The target is a response regulatory domain-containing protein from Bacteria candidate phyla.

Target sequence: MHNPPLILVADDDIGFQEILATKLKRSGFLVAEAHNGKEAVEKAVNLTPDLILCDINMPGETGTEVVLDLMKGNETKGIKVLLITSMDNPWPAIKEKNENFAKEIGATDFINKSTDLDSVIEKVKEVIK

Starting minibinder: SRDEFRRFFELAEEFAREVGGDDAVEARVRESREAFEQSDDEESQFRIMIALLRFILEWARRQ

The predicted pose of the binder on its target:
Amino acid sequence: MHNPPLILVADDDIGFQEILATKLKRSGFLVAEAHNGKEAVEKAVNLTPDLILCDINMPGETGTEVVLDLMKGNETKGIKVLLITSMDNPWPAIKEKNENFAKEIGATDFINKSTDLDSVIEKVKEVIK
Amino acid sequence: SRDEFRRFFELAEEFAREVGGDDAVEARVRESREAFEQSDDEESQFRIMIALLRFILEWARRQ
């Protein structure tokens, strides 16, 4: 593990990424940035971050596809992953917003972008421990 | 879209072949692909994808 821990933030939303990176740095983490899925995979291989915060809704290679790529590699499959979405339901066609769906998402390594960023930071601290 | 989900499941099948030698991974990916092909709505397709992804993440942690 890096000291301090290195967090890779993969998101094509530059504004969100800058805000999140700033908060992570202020919390004592090293931060690297990727702006698309291909860059995320390349940097994960090259930098071996302790945690990847990866947006699901990136153009081209999605965050879920990035996870598949990383879990293939012996050197990258140990990297911890948090997937980020801008809504409780990451697909617009899914209209169910209920306790069962939220529970299903919450039982995986997923975070809702629209929540308080301090909550995102606390989740990162919890996972990185 | 259904095309985006199909791409994910095709990549998952490639993943299973590349990590090879684990019958549980191959079986789960095959079951998930079959469930996806039989589904006709995006909510079901998304739930199938997420369930498979959780399995893969848990599997990877145990390696």

Nothing here has been measured in a lab; every structure and every effect on binding is a computed prediction.

Might changing the binder's glutamate 14 to proline, phenylalanine 15 to lysine and arginine 61 to aspartate weaken binding? Yes, much poorer binding is expected. In the starting design, Phe15 rests against the target's Met71 and Lys72, and Arg61 forms a salt bridge with its Asp109. The candidate cannot be placed reliably. Lost nonpolar contact, a reversed charge or a proline disrupting the first helix could each be responsible. The starting design remains the baseline.

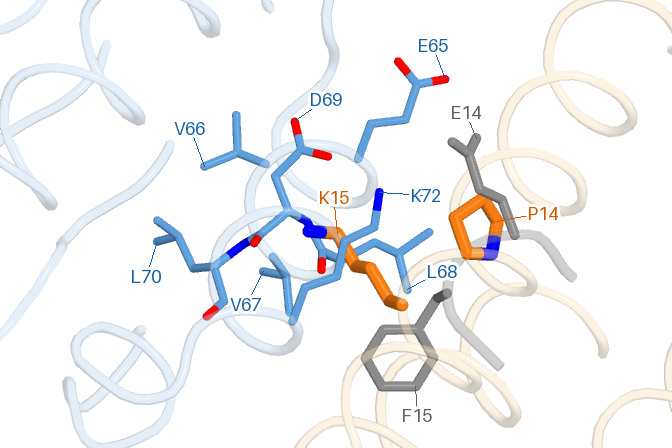
Phenylalanine 15 to lysine and glutamate 14 to proline, overlaid on the baseline pose near target Leu68 and Lys72, with old side chains gray, new ones orange and target residues blue. Throughout, dashed lines are the polar contacts of just the one model drawn; the description keeps to bonds found in a majority of the models.

Does changing aspartate 3 to glutamate, leucine 11 to arginine, glutamine 45 to methionine and arginine 47 to phenylalanine reduce affinity? No, predicted affinity rises sharply. Where Leu11 simply leaned on the target's Glu65, Arg11 adds salt bridges to its Glu61, Glu65 and Asp69. Phe47 keeps contact with target Phe101 but gives up bridges to Glu96 and Glu104, while positions 3 and 45 make no lasting contact. Matching a positive charge to an acidic patch is the likeliest benefit, though it is not tested alone. All four edits enter the baseline.

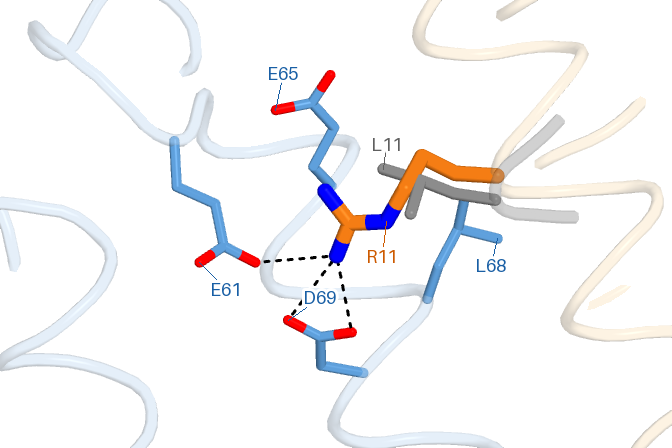
Leucine 11 to arginine, beside target Glu61, Glu65, Leu68 and Asp69.

True or false: changing arginine 7 to tyrosine, phenylalanine 46 to tryptophan, isoleucine 50 to asparagine and arginine 61 to alanine would beat the baseline. False; it is predicted to bind far worse. Baseline Arg7 pairs with the target's Glu65 and hydrogen-bonds to its Gly60 backbone. Phe46 sits against target Ile56, Trp91 and Phe101, and Ile50 against target Phe110. No dependable pose emerges, but lost charges, or extra bulk and polarity at that hydrophobic patch, are plausible causes.

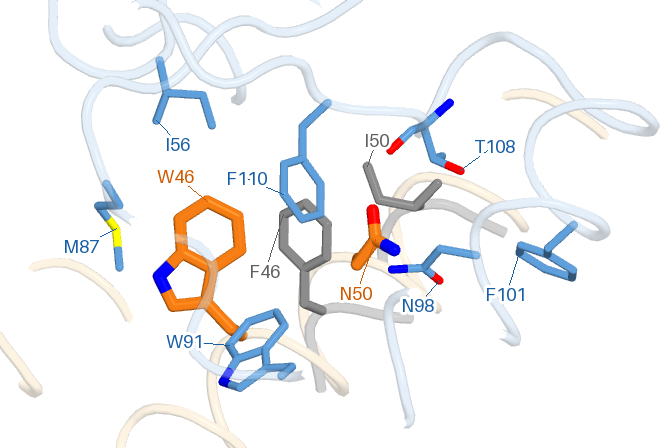
Phenylalanine 46 to tryptophan and isoleucine 50 to asparagine, near target Ile56, Trp91, Phe101 and Phe110.

Might a candidate with arginine 11 to tyrosine, phenylalanine 46 to arginine and phenylalanine 47 to tryptophan bind more poorly? Yes, a large loss is expected. Tyr11 touches the target's Glu65 and Leu68 and hydrogen-bonds to its Asp69, but a neutral ring cannot keep the salt bridges. Arg46 leaves the target's aromatic residues for its Met87, Trp47 reaches target Met87, Pro90, Ile94 and Ile105, and the binder shifts. The new contacts apparently fail to make up for the old.

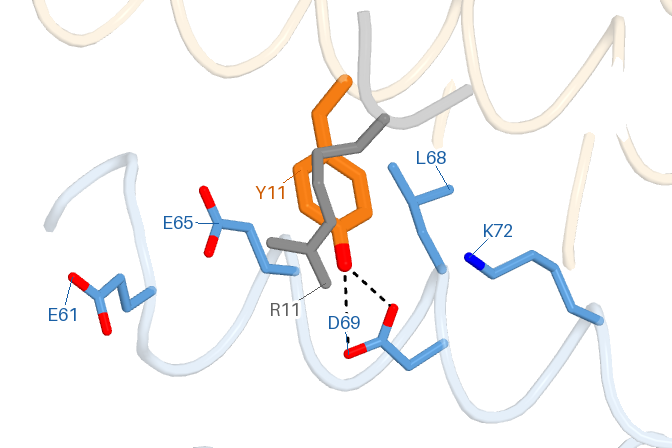
Arginine 11 to tyrosine, beside target Glu61, Glu65, Leu68 and Asp69.

Does affinity fall with arginine 7 to methionine, isoleucine 50 to arginine, isoleucine 56 to valine and glutamine 63 to glutamate? Yes, predicted affinity drops steeply. With no trustworthy pose, the clues come from the baseline. Methionine cannot reproduce Arg7's polar bonds, Arg50 would bring charge to target Phe110, Val56 has less reach toward target Met71, and Glu63 alters a contact with target Lys77.

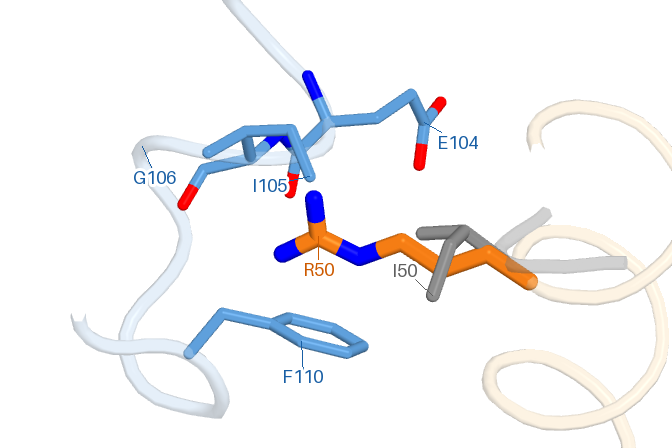
Isoleucine 50 to arginine, overlaid on the baseline pose near target Glu104, Ile105 and Phe110.

True or false: alanine 35 to arginine, phenylalanine 47 to glycine and leucine 57 to valine would improve on the baseline. True; better binding is predicted. Neither Arg35 nor Gly47 holds a target contact, so position 47 lets go of target Phe101. Leu57 touched the target's Val67, Met71, Val81 and Asp109, whereas Val57 keeps only Met71. The binder shifts, however: its Leu53 and Ile56 gain target Leu68, and its Ala60 makes a backbone hydrogen bond to target Lys77. Smaller side chains may let the third helix settle differently. These three edits join the baseline.

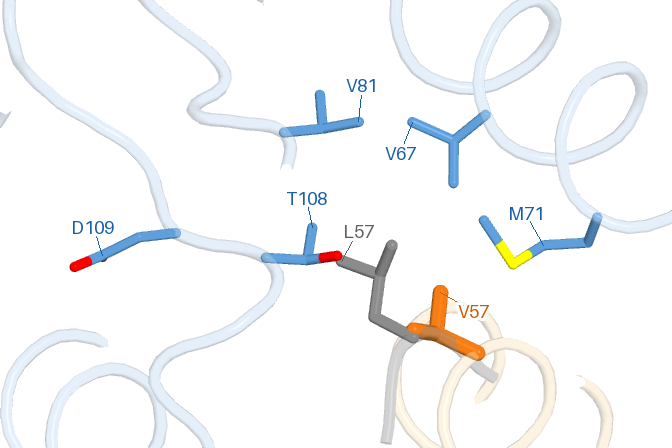
Leucine 57 to valine, near target Val67, Met71, Val81 and Asp109.

Should we expect poorer binding from arginine 7 to tryptophan, glutamate 18 to leucine and isoleucine 56 to leucine? Yes, the predicted decline is large, and the binder's placement becomes uncertain. The edits remove Arg7's salt bridge to target Glu65 and Glu18's to target Lys72, and reshape the side chain facing target Leu68 and Met71. Hydrophobic replacements probably suit those charged partners poorly.

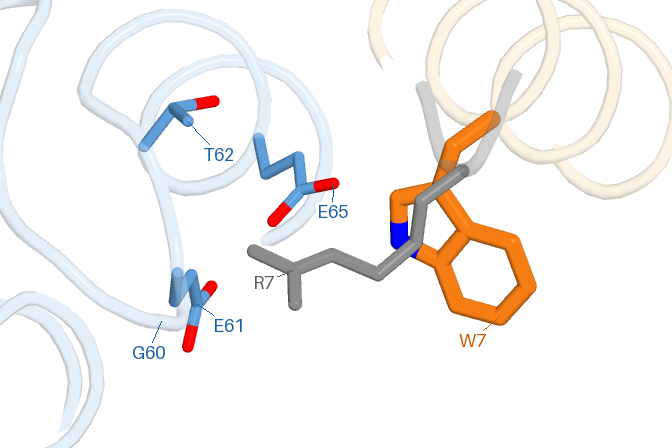
Arginine 7 to tryptophan, beside target Gly60, Glu61, Thr62 and Glu65.

Do phenylalanine 5 to tyrosine, glutamate 13 to aspartate, arginine 54 to serine and glutamate 58 to glycine reduce affinity? No, predicted affinity stays about level. Tyr5 loses the contact with target Trp91, and Ser54 keeps target Phe101 but not Ile105. Positions 13 and 58 stay out of the interface. Meanwhile Phe46 gains target Met87 and Ile50 regains target Phe110, perhaps offsetting the losses. The baseline is unchanged.

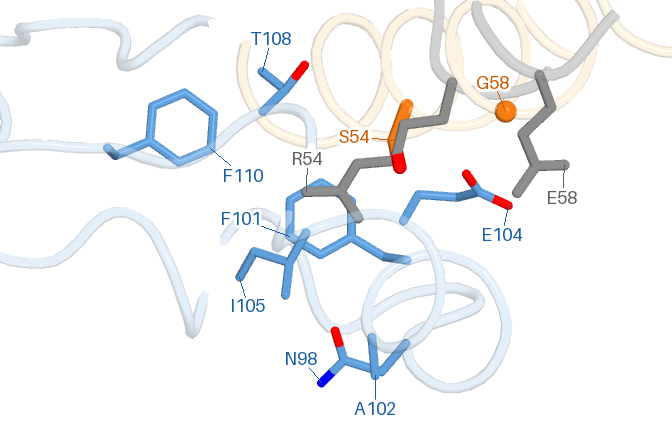
Arginine 54 to serine and glutamate 58 to glycine, near target Phe101, Ile105 and Phe110.

True or false: a candidate with arginine 7 to leucine, phenylalanine 15 to serine and valine 57 to isoleucine would outperform the baseline. False; its modelled binding is far weaker, with no convincing pose. Leucine cannot form Arg7's bonds to target Gly60 and Glu65, and serine is probably too small to cover target Met71 and Lys72 as Phe15 does. The effect of Ile57's extra bulk beside that methionine cannot be separated out.

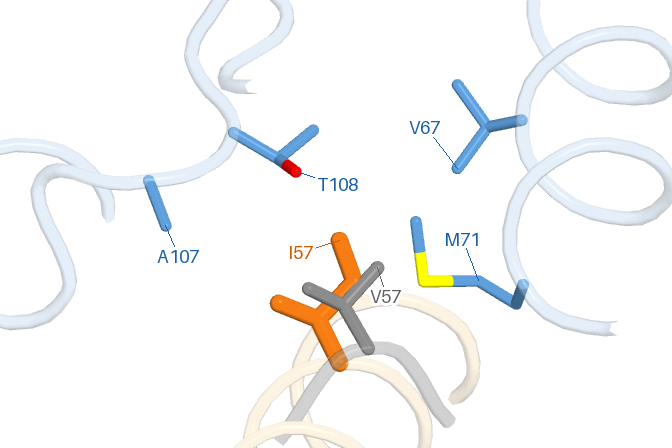
Valine 57 to isoleucine, overlaid on the baseline pose near target Val67 and Met71.

Might binding suffer from glutamate 42 to threonine, glutamate 43 to tyrosine, glutamate 58 to aspartate and arginine 61 to tyrosine? Yes, poorer binding is expected. Tyr43 builds contact with the target's Trp91 and Ala93, while positions 42 and 58 remain unengaged. In the current baseline, Arg61 hydrogen-bonds to the backbone of target Lys77 and Ile79. Tyr61 instead lies against target Lys77, Gly78 and Ala107, and Ala60's hydrogen bond disappears too. This loop seems to reward hydrogen bonding more than added bulk.

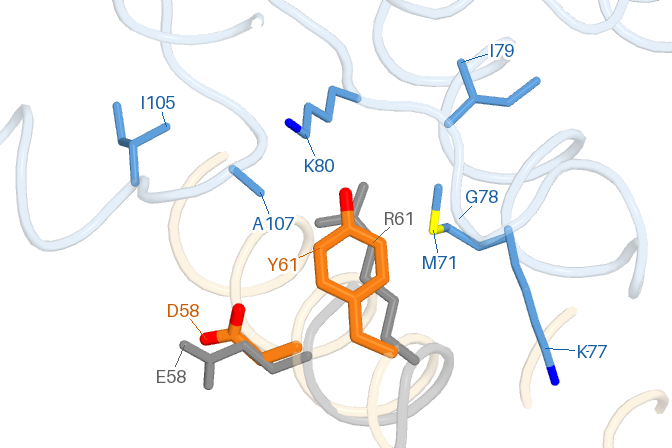
Arginine 61 to tyrosine and glutamate 58 to aspartate, near target Lys77, Gly78, Ile79 and Ala107.

Does changing arginine 7 to methionine, glycine 47 to leucine, isoleucine 50 to lysine and arginine 54 to histidine lower affinity? Yes, computed affinity falls a long way, and no clear binding mode remains. Arg7's polar bonds are lost again, and Leu47 restores bulk to the third helix. Ile50 only grazes target Thr64, while Arg54 lies along target Phe101 and Ile105. Since an earlier candidate tolerated serine at 54, the other edits look more suspect.

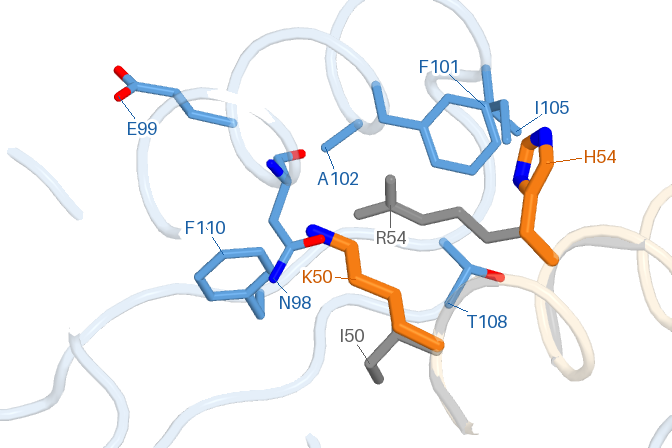
Arginine 54 to histidine and isoleucine 50 to lysine, overlaid on the baseline pose near target Phe101, Ile105 and Phe110.

True or false: phenylalanine 8 to asparagine, isoleucine 50 to leucine and arginine 61 to methionine would strengthen binding. False; the prediction is far worse, and the pose is unresolved. Phe8 normally covers the target's Thr64 and Leu68, a job that small, polar asparagine is unlikely to do. Methionine cannot donate Arg61's hydrogen bonds to the target loop. Ile50's faint contact says little about the leucine.

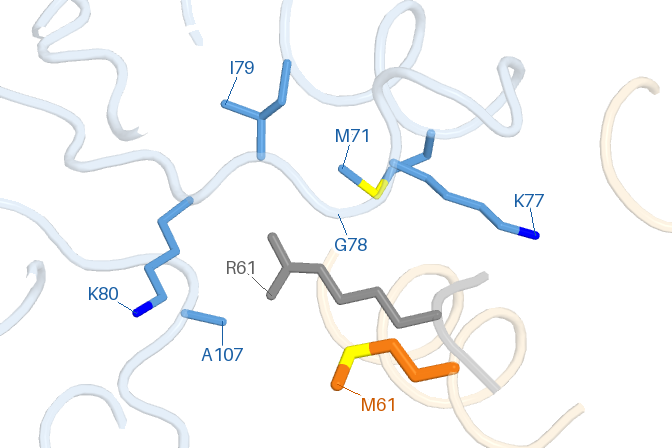
Arginine 61 to methionine, overlaid on the baseline pose near target Lys77, Gly78 and Ile79.

Might phenylalanine 5 to tryptophan, phenylalanine 46 to leucine, valine 57 to phenylalanine and alanine 60 to glutamate give a poorer binder? Yes, much weaker binding is expected. In the baseline, Phe5 and Phe46 both meet target Trp91, while Val57 and Ala60 sit against target Met71. The candidate finds no reliable placement, possibly because it disturbs the aromatic cluster while crowding that methionine with a ring and a charge.

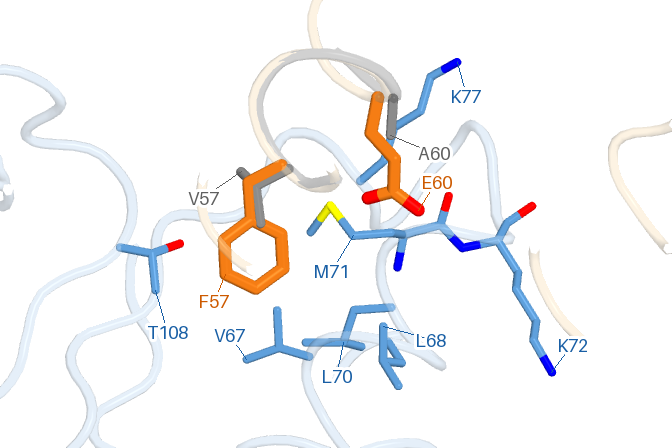
Valine 57 to phenylalanine and alanine 60 to glutamate, overlaid on the baseline pose near target Val67, Met71 and Lys77.

Is affinity reduced by arginine 7 to histidine, arginine 11 to lysine, leucine 53 to threonine and arginine 61 to phenylalanine? Yes, predicted affinity is much lower. In a shifted pose, His7 hydrogen-bonds to target Glu65 but loses the salt bridge and the bond to Gly60. Thr53 loses target Leu68, and Phe61 rests on target Gly78, Ile79 and Lys80 without arginine's hydrogen bonds. Lys11 bridges to target Glu61 and Asp69, so it seems the least likely cause.

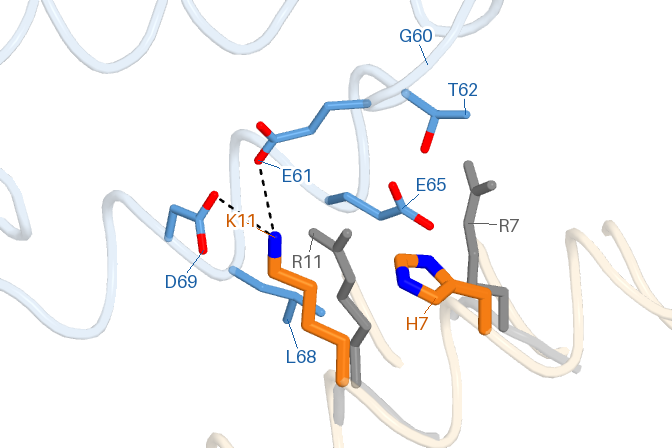
Arginine 11 to lysine and arginine 7 to histidine, beside target Gly60, Glu61, Glu65 and Asp69.

True or false: glutamate 18 to glutamine, phenylalanine 46 to tyrosine, leucine 53 to valine and alanine 60 to isoleucine would beat the baseline. False; binding is predicted to be far poorer, with no settled pose. Gln18 lacks the charge that pairs with target Lys72, and Tyr46 adds a hydroxyl near target Ile56 and Trp91. Valine may fall short of Leu53's reach across target Thr64, Val67 and Leu68, while Ile60 may crowd target Met71.

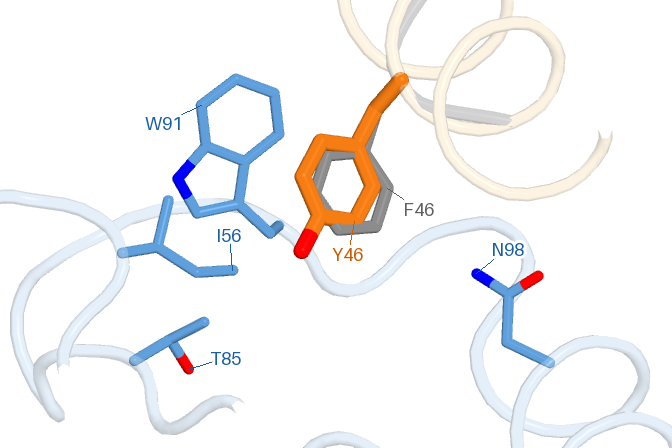
Phenylalanine 46 to tyrosine, overlaid on the baseline pose near target Ile56 and Trp91.

Might arginine 7 to phenylalanine, phenylalanine 15 to valine, glutamate 58 to arginine and arginine 61 to tyrosine weaken binding? Yes, a steep loss is expected. The complex is too uncertain to read, but the edits remove the arginines that bond to the target's backbone and shrink the side chain covering its Met71 and Lys72. Those losses probably matter more than Glu58, which has no regular partner on the target.

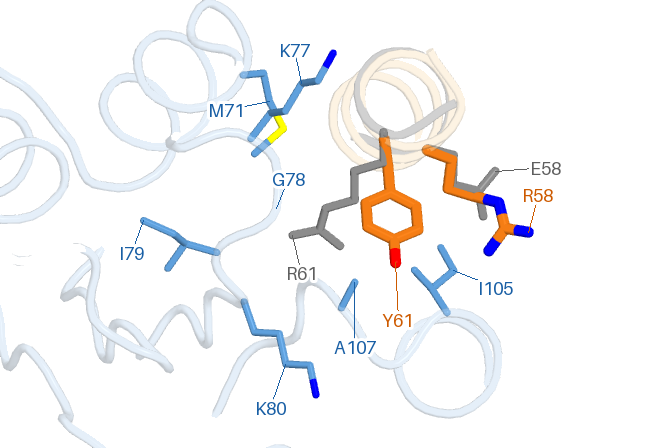
Arginine 61 to tyrosine and glutamate 58 to arginine, overlaid on the baseline pose near target Lys77, Ile79 and Lys80.

Do phenylalanine 8 to leucine, alanine 51 to glycine and isoleucine 56 to valine reduce affinity? Yes, modelled affinity drops greatly, and the binder has no dependable placement. Its Phe8 and Ile56 both touch target Leu68, so trimming them may leave a gap. Ala51 makes no lasting target contact, but glycine there could destabilize the third helix, which already carries Gly47.

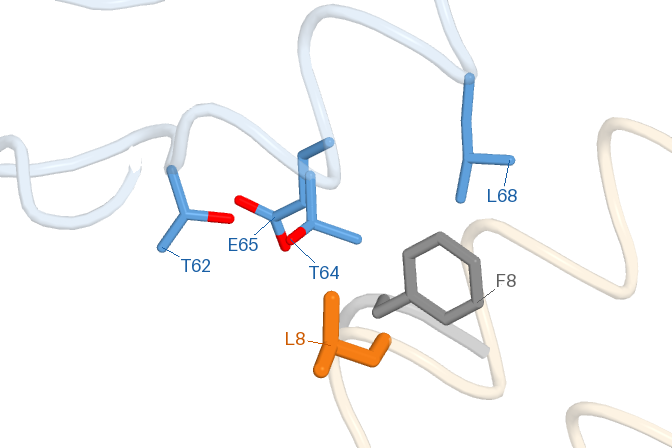
Phenylalanine 8 to leucine, near target Thr64, Glu65 and Leu68.

The best design overall is the sixth candidate, predicted to bind far better than the start and with a confidently modelled interface. Relative to the start, it carries aspartate 3 to glutamate, leucine 11 to arginine, alanine 35 to arginine, glutamine 45 to methionine, arginine 47 to glycine and leucine 57 to valine.

Final sequence: SREEFRRFFERAEEFAREVGGDDAVEARVRESRERFEQSDDEESMFGIMIALLRFIVEWARRQ

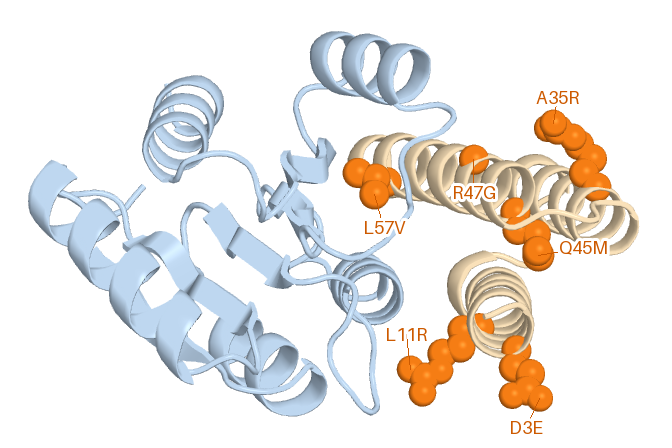
The final complex, with the target pale blue, the binder pale orange and side chains that differ from the start as orange spheres.

The predictions favor a binder that covers the target's Thr64, Val67, Leu68 and Met71 with nonpolar side chains: rings at Phe8 and Phe15, flexible or branched chains at Met49, Leu53 and Ile56, and smaller ones at Val57 and Ala60. The binder's Phe46 adds a ring against target Ile56 and Trp91. Around this core, they favor Arg7 and Arg11 facing the target's Glu65 and Glu61, Glu18 facing its Lys72, and Arg61 hydrogen-bonding to its backbone at Lys77 and Ile79. Binder positions 5 and 54 appear more forgiving.

Because the edits come in groups, each preference is an inference. Taken together, the predictions argue against replacing Arg7, Phe46 or Arg61, shrinking the larger core residues or making them polar, and adding bulk at positions 57 and 60.